The target is a bacterial NADPH-dependent 7-cyano-7-deazaguanine reductase.

Target sequence: MVEAEGRRYPFASVEALTPEVLETFPFEYAGREALVEITTDEFTAVCPYSGLPDFGTLTVRYLPAGSCIELKSFKYYLTSFRNVGIYQEHAAPRILDDLVACCAPPWMEVVLDYRLRGGIHTVVTVSHGRR

Starting nanobody sequence: QVQLQESGGGLVQPGGSLRLSCAASGFTFEAYKMSWVRQAPGEGREWVSSIHGRGGVAYYADSVKGRFTIARDNVKNTLYLLMDSLKSDDTAVYYCAKRGFGGPGYDEFDYWGQGTQVTVSS

The predicted pose of the binder on its target:
């Protein structure tokens, strides 16, 4: 019998995250207000308590101020979380801070809706600026 | 067309300071992350620093943290690198660089200028 209850898997610290890979490109419709919504159900990071993966659906909504998030670089940035230990409550604020740093939107919201774990469902919503 | 022109390189003694500039044209400068990349003789290119266009947040390679400062002037379309406490290891050609945008599944392009030589020797 394999004893899974005592097993701990290694994980990296938040210093392994790669916000420097984020890229932007111009929003070409000056004066037009646009609401951009990006969603993925592939988000994963590591619970620092158990060393087991957390999974969630990530939604980012923002108003561009001349810059849009380049989606290929965003995918690589999110993938940097896959082996990083970070609490469910901390991932969304960190993603928000890193995206605000790259494109300075007038408003942005990040929602991280985690898969059920131990019968508990956690949703973390954070925002920047005024819509 | 994207044009990047570096300047400000030169010969400097260890512990000295130097300020590099990069004049940019042909694109919406403030919408793009800008980077400095260097290449020492016989070596590959090494990323030095990057700065986001609108947020102004900067990132640095471990080898230069605390000694180099990246800055940009989005009015003058100019990127800067202030280098302090220079060491012989910093001897390289320094390039101002911008990644292209190629869309999903496309290889990214890098644009850079001709470079400016920085030589640190006693």
């Amino acid at each position: 019998m394999v004893e899974a209850e005592g097993r701990r898997y290694p994980f990296a610290s938040v210093e392994a995250l790669t916000p420097e890979v984020l890229e932007t490109f111009p929003f070409e419709y000056a004066g037009r207000e646009a609401l951009v919504e990006i969603t993925t159900d592939e988000f994963t990071a590591v619970c620092p308590y158990s060393g087991l993966p957390d999974f969630g659906t990530l939604t980012v909504r923002y108003l561009p101020a001349g810059s849009c998030i380049e989606l290929k670089s965003f995918k690589y940035y999110l993938t940097s979380f896959r082996n990083v230990g970070i609490y469910q409550e901390h991932a969304a604020p960190r993603i928000l801070d890193d995206l605000v740093a790259c494109c300075a939107p007038p408003w942005m919201e990040v929602v991280l809706d985690y898969r059920l774990r131990g019968g508990i469902h956690t949703v973390v919503t954070v925002s920047h600026g005024r819509r | 067309q994207v044009q990047l022109q570096e300047s400000g390189g030169g010969l400097v003694q260890p512990g000295g300071s130097l300020r590099l500039s990069c004049a940019a044209s042909g694109f919406t400068f403030e919408a793009y992350k800008m980077s400095w990349v260097r290449q020492a003789p016989g070596e590959g290119r090494e990323w030095v620093s990057s700065i986001h266009g609108r947020g102004g947040v900067a990132y640095y390679a471990d080898s230069v943290k605390g000694r180099f400062t990246i800055a940009r002037d989005n009015v003058k379309n100019t990127l800067y690198l202030l280098m302090d406490s220079l060491k012989s290891d910093d001897t390289a050609v320094y390039y101002c660089a911008k990644r292209g945008f190629g869309g999903p599944g496309y290889d990214e392009f890098d644009y850079w200028g001709q470079g400016t030589q920085v030589t640190v020797s006693s």

Every outcome here is a prediction drawn from computed structures of the binder with its target, and nothing was measured.

The first design made three mutations in the binder: Ala31 to Thr in CDR1, with His52 to Ile and Arg54 to Gly in CDR2. By the model, it was far less likely to bind than the start. Ala31 had touched target Pro26 and hydrogen-bonded through its backbone to Thr24, His52 had rested against target Leu22, Ala101 and Cys102, and Arg54 had hydrogen-bonded to target Ala65 and Ser67. No reliable complex emerged to show which change mattered, and the start remained the running best.

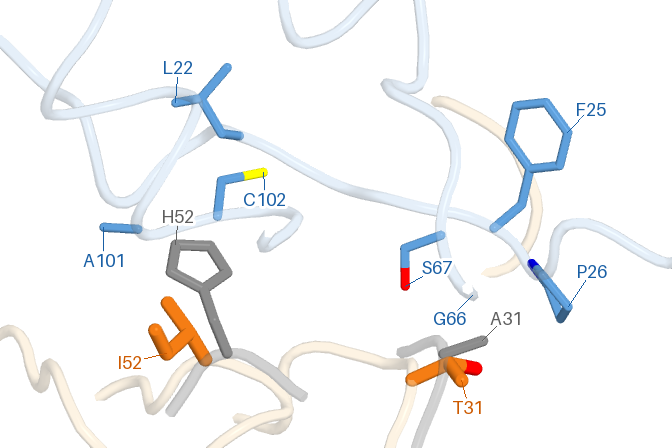
Ala31 to Thr and His52 to Ile near target Leu22, Pro26 and Cys102, with old side chains gray, new ones orange and target residues blue. Throughout, dashed lines are the polar contacts of just the one model drawn; the text goes by what most predictions agree on, which may be fewer bonds.

Next, Tyr59 to Lys was tried alone in CDR2, and the model made binding much less likely. The tyrosine had lain against Pro19 and Glu20 in a target helix. Although lysine could in principle pair with that glutamate, the binder found no convincing position, suggesting that the broad ring was worth more than a positive charge.

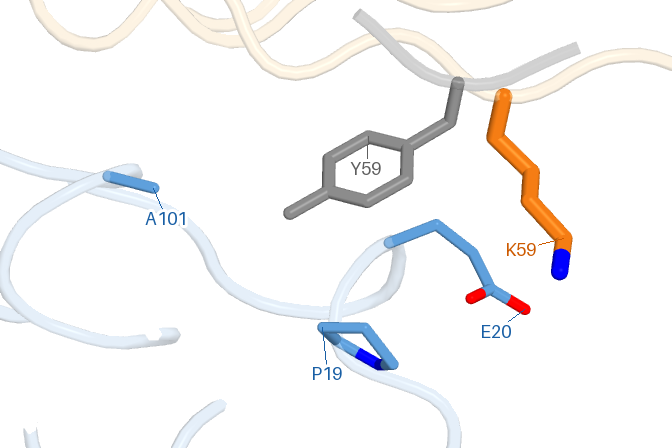
Tyr59 to Lys beside target Pro19 and Glu20.

Pairing Tyr32 to Ser in CDR1 with Val57 to Thr in CDR2 sharply lowered the predicted chance of binding. Tyr32 had covered target Phe25 and Pro26, while Val57 had met target Ala101. Small polar side chains may have suited these nonpolar surfaces poorly, though the new complex was too uncertain to check.

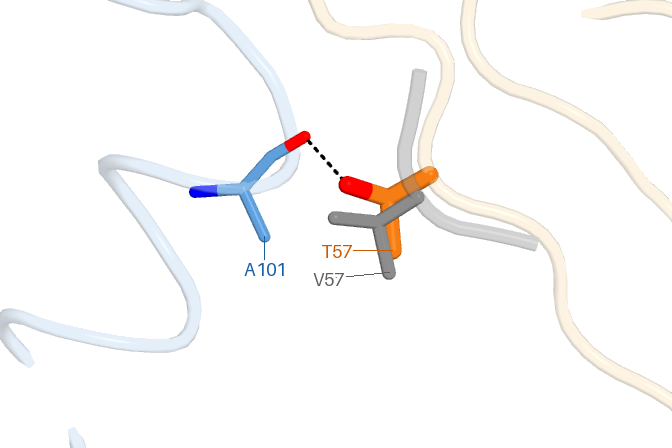
Val57 to Thr beside target Ala101.

Gly55 to Thr, in CDR2, gave a design the model judged more likely to bind. Glycine had only grazed target Ala101 and Ala104, near the end of a helix. Threonine packed against both and hydrogen-bonded to the Ala101 backbone, so the gain plausibly came from placing a methyl and a hydroxyl where there had been no side chain. Elsewhere, framework Trp47 gained contact with target Glu20, and binder Thr28 eased away from target Pro26. This became the running best.

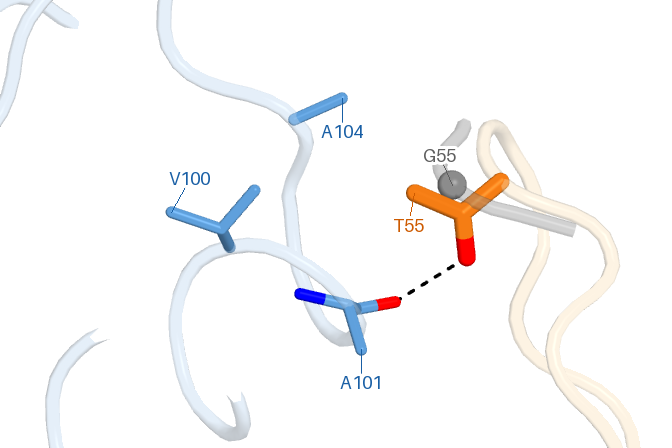
Gly55 to Thr among target Val100, Ala101 and Ala104.

With Thr55 in place came Lys33 to Trp in CDR1, plus Arg54 to Lys and Val57 to Ile. Modeled binding became far less likely. Lys33 had formed a salt bridge with target Glu23 and hydrogen bonds to the backbone of Glu20 and Leu22, a network that a bulky, neutral ring could hardly reproduce. That was one possible cause, but Arg54 and Val57 had also touched the target, and no dependable structure separated the effects.

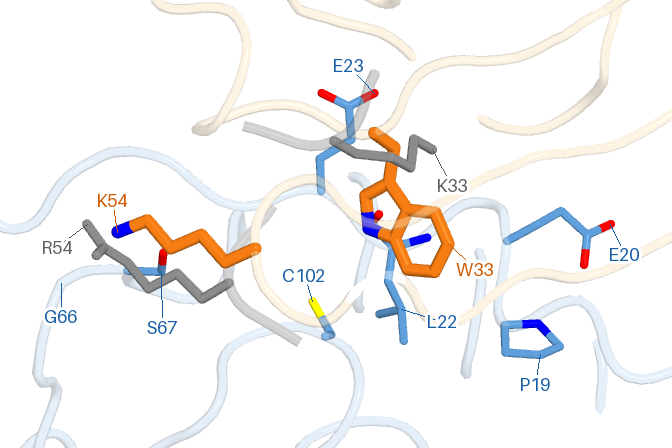
Lys33 to Trp and Arg54 to Lys near target Glu20, Glu23, Gly66 and Ser67.

Another design combined Thr28 to Tyr and Ala31 to Phe in CDR1 with Tyr59 to Trp. It was much less likely to bind, according to the model, which could not place it with confidence. Ala31 had sat against target Pro26, Thr28 had skimmed the same residue, and Tyr59 had met target Pro19 and Glu20. Enlarging all three may have crowded the interface.

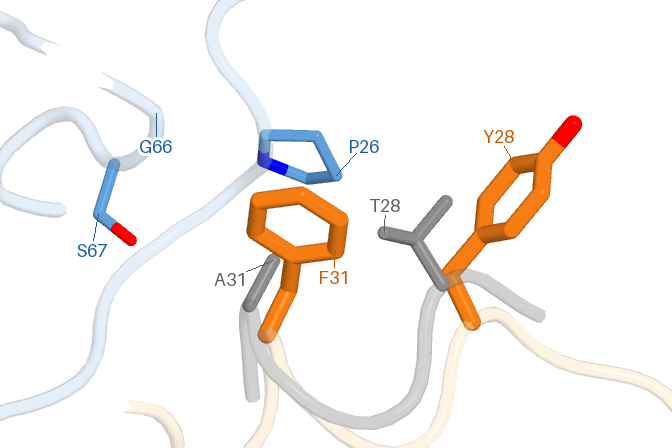
Ala31 to Phe and Thr28 to Tyr near target Pro26, Gly66 and Ser67.

Arg54 to Ile, together with Phe101 to Tyr in CDR3, left the predicted likelihood of binding about the same. Isoleucine still touched target Gly66 but lost arginine's hydrogen bonds to Gly66 and Ser67, while the tyrosine gave up phenylalanine's contact with target Phe25. Those interactions therefore looked dispensable. The running best did not change.

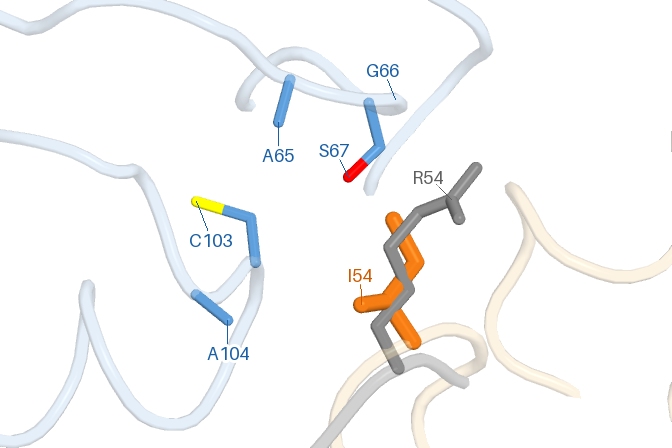
Arg54 to Ile beside target Ala65, Gly66 and Ser67.

Lys33 to Tyr, Thr55 to Phe and Gly105 to Trp changed one position in each CDR. The model considered this design far less likely to bind. Gly105 had made no lasting contact, but the other mutations removed the charge facing target Glu23 and the hydroxyl beside target Ala101. Either loss, or the added bulk, could explain why no credible complex appeared.

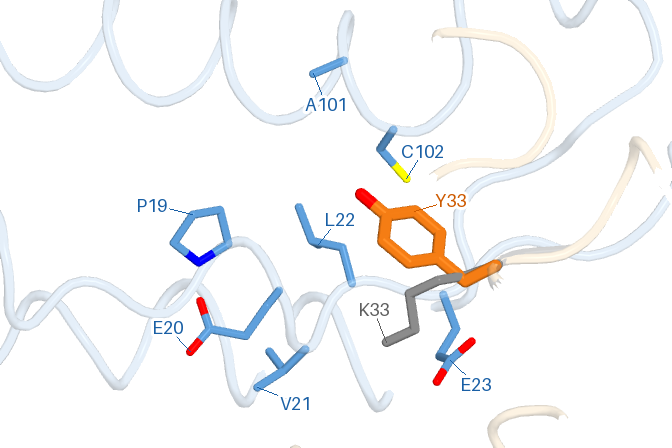
Lys33 to Tyr, laid onto the earlier design's pose, near target Glu20, Leu22 and Glu23.

With Tyr106 to Ile alone in CDR3, the nanobody was about as likely to bind as the running best, by the model. Neither side chain consistently reached the target, which fit the neutral result. The mutation was not kept.

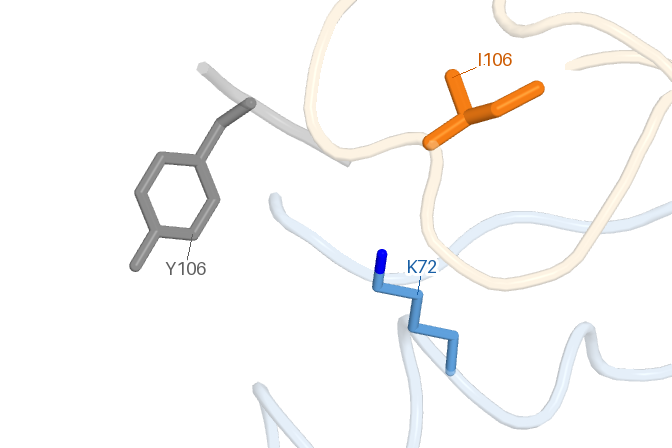
Tyr106 to Ile near target Lys72, with the old binder laid onto the new pose.

Also in CDR3, Arg99 to His, Gly103 to Tyr and Pro104 to Trp were tried together, and the modeled chance of binding fell steeply. Of the three, only Arg99 had made steady contact, against target Glu23. Histidine is shorter and mostly neutral, so it probably suited that acid less well, and replacing glycine and proline could have reshaped the loop. The binder's new placement was unresolved.

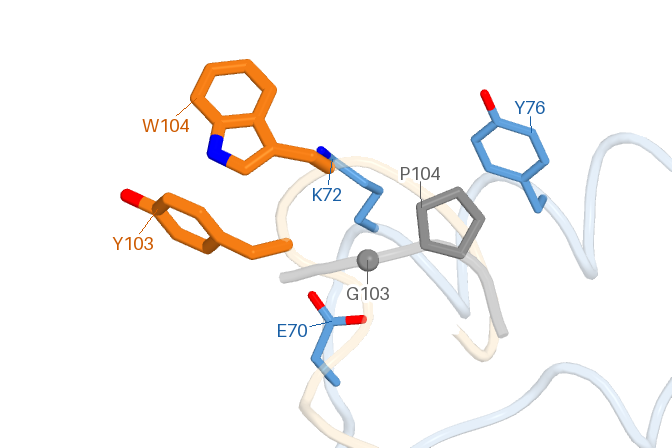
Gly103 to Tyr and Pro104 to Trp, laid onto the earlier design's pose, near target Glu70, Lys72 and Tyr76.

Then came Ala31 to Val, Arg54 to Gly and Gly103 to Ser. By the model, this design was more likely to bind. Valine kept the backbone hydrogen bond to target Thr24 and the packing against Pro26, and it also reached Phe25. Gly54 gave up arginine's contacts with target Gly66 and Ser67, and Ser103 had no regular partner. The extra nonpolar contact was an appealing explanation, though no design isolated it. All three mutations entered the running best, which also suggested that Gly54 alone had not sunk the first design.

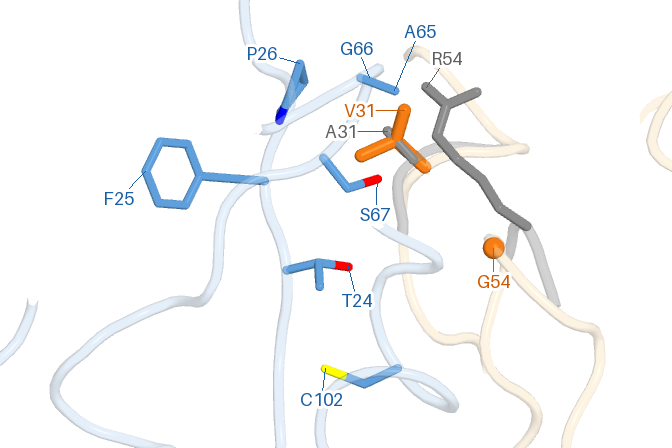
Ala31 to Val and Arg54 to Gly near target Phe25, Pro26, Gly66 and Ser67.

On that background, Tyr32 to Ala, Tyr59 to Phe and Pro104 to Asn made predicted binding far less likely. Phe59 preserved the packing against target Pro19 and Glu20. However, Ala32 no longer reached target Phe25 or Pro26, binder Val31 lost Phe25 too, and Asn104 dropped a contact that proline had been making with target Tyr76. Binder Tyr106 picked up target Lys72, apparently too little to compensate. Uncovering the Phe25 and Pro26 patch probably contributed to the fall.

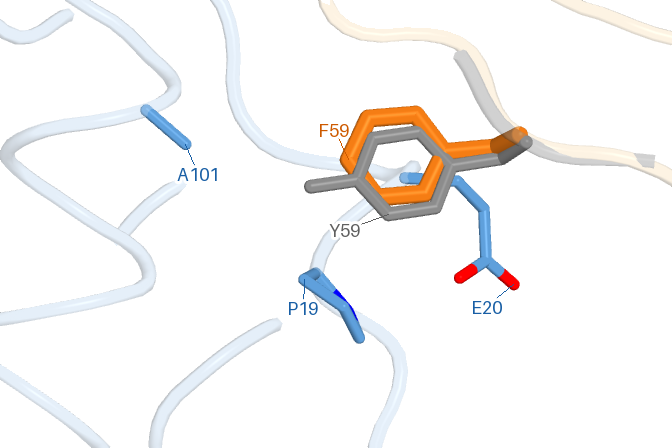
Tyr59 to Phe near target Pro19, Glu20 and Ala101.

A design carrying Lys33 to Phe, Thr55 to Met and Tyr59 to His came out of the model much less likely to bind. It yielded no trustworthy structure, but phenylalanine could not have made lysine's salt bridge to target Glu23, methionine lacked threonine's hydroxyl for target Ala101, and histidine offered target Pro19 a smaller ring. Any of these might have mattered.

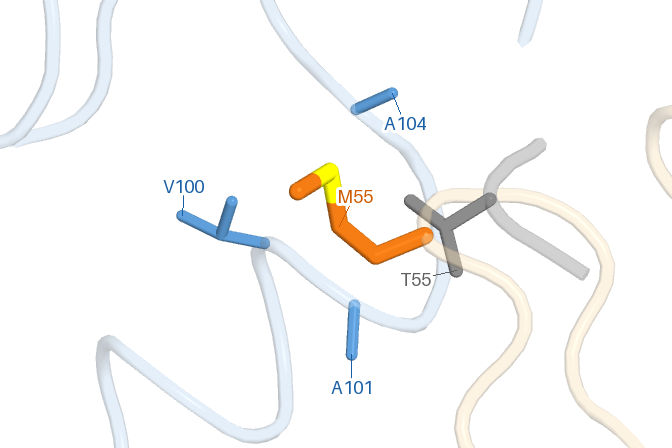
Thr55 to Met among target Val100, Ala101 and Ala104.

When Arg99 to His was paired with Phe101 to His, the model rated binding far less likely. His99 merely brushed target Glu23, where arginine had formed a salt bridge, and His101 made only glancing contact with target Phe25, where phenylalanine had packed. CDR2 gained hydrogen bonds to the target backbone, while binder Trp47 and Thr55 lost contact with target Glu20 and Ala104, respectively. The gains seemingly could not offset a loosened CDR3.

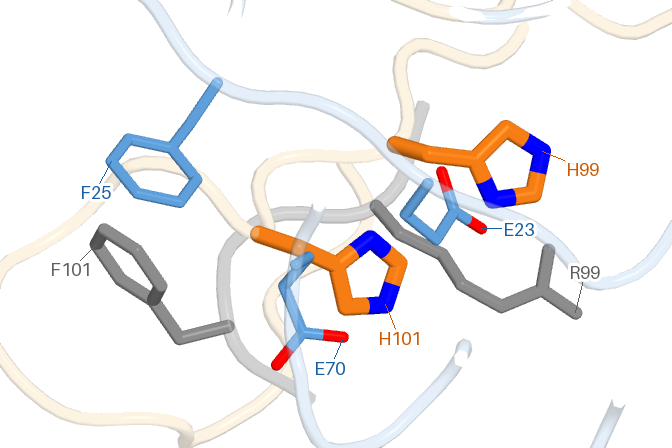
Arg99 to His and Phe101 to His near target Glu23, Phe25 and Glu70.

Phe101 to Val, with Ser103 to Gly restoring the starting residue there, raised the predicted likelihood of binding. Valine held on to target Phe25 and also touched Glu70, suggesting that a compact nonpolar side chain was enough. Position 103 still made no steady contact, although glycine may have changed the loop's flexibility, so credit could not be assigned. Elsewhere, binder Val31 reached target Ser67, binder His52 met target Ala101 and hydrogen-bonded to the Pro19 backbone, and binder Thr55 lost target Ala104. Both mutations were carried forward.

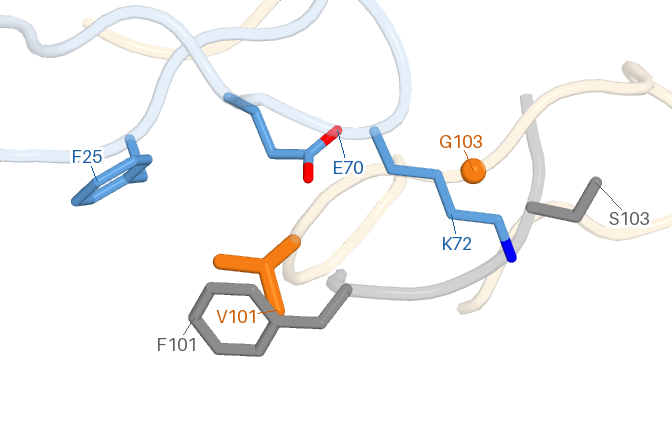
Phe101 to Val and Ser103 to Gly near target Phe25, Glu70 and Lys72.

Tyr59 to Phe with Arg99 to Leu was less likely to bind than this running best, by the model. Phe59 again kept the contacts with target Pro19 and Glu20, but uncharged Leu99 scarcely reached target Glu23. Binder Trp47 lost target Glu20, and binder Tyr106 replaced Val101 against target Phe25. The missing salt bridge was a likely cause, though a cost from removing the Tyr59 hydroxyl could not be excluded.

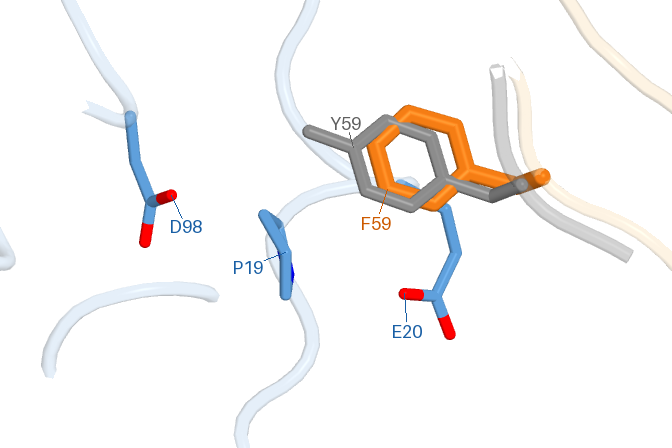
Tyr59 to Phe near target Pro19, Glu20 and Asp98.

The best design overall therefore carried Ala31 to Val, Arg54 to Gly, Gly55 to Thr and Phe101 to Val. The model found it far more likely to bind than the start, with moderate confidence in its interface.

Best sequence: QVQLQESGGGLVQPGGSLRLSCAASGFTFEVYKMSWVRQAPGEGREWVSSIHGGTGVAYYADSVKGRFTIARDNVKNTLYLLMDSLKSDDTAVYYCAKRGVGGPGYDEFDYWGQGTQVTVSS

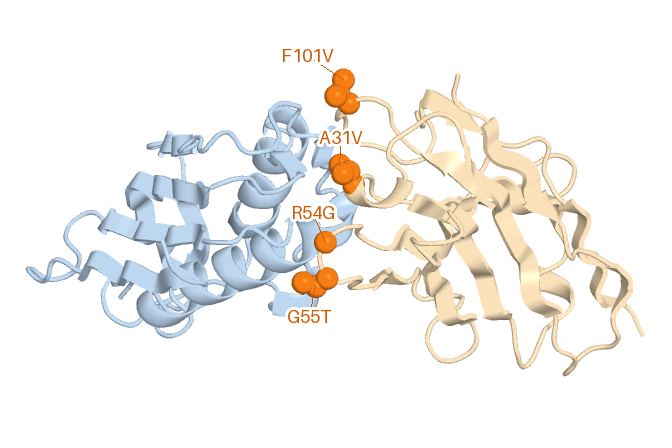
The whole final complex, with the target pale blue, the binder pale orange and side chains that differ from the start as orange spheres.

Against this target, the predictions favored positive side chains at binder positions 33 and 99, where lysine and arginine both paired with target Glu23. They also favored covering target Phe25 and Pro26 with binder Val31 and Tyr32, joined at Phe25 by a compact, nonpolar Val101. Target Pro19 and Glu20 were best served by tyrosine at binder position 59, with framework Trp47 alongside. Around target Ala101 sat binder His52, Val57 and Thr55, whose small, hydrogen-bonding side chain gave the only gain traced to a single mutation. Binder position 54 did not need its arginine, and position 106 tolerated isoleucine.

The predictions disfavored lysine at binder position 59. They also went against designs with aromatic rings at 33, histidine or leucine at 99, or small residues at 32, although those mutations always came with others, making each warning an inference.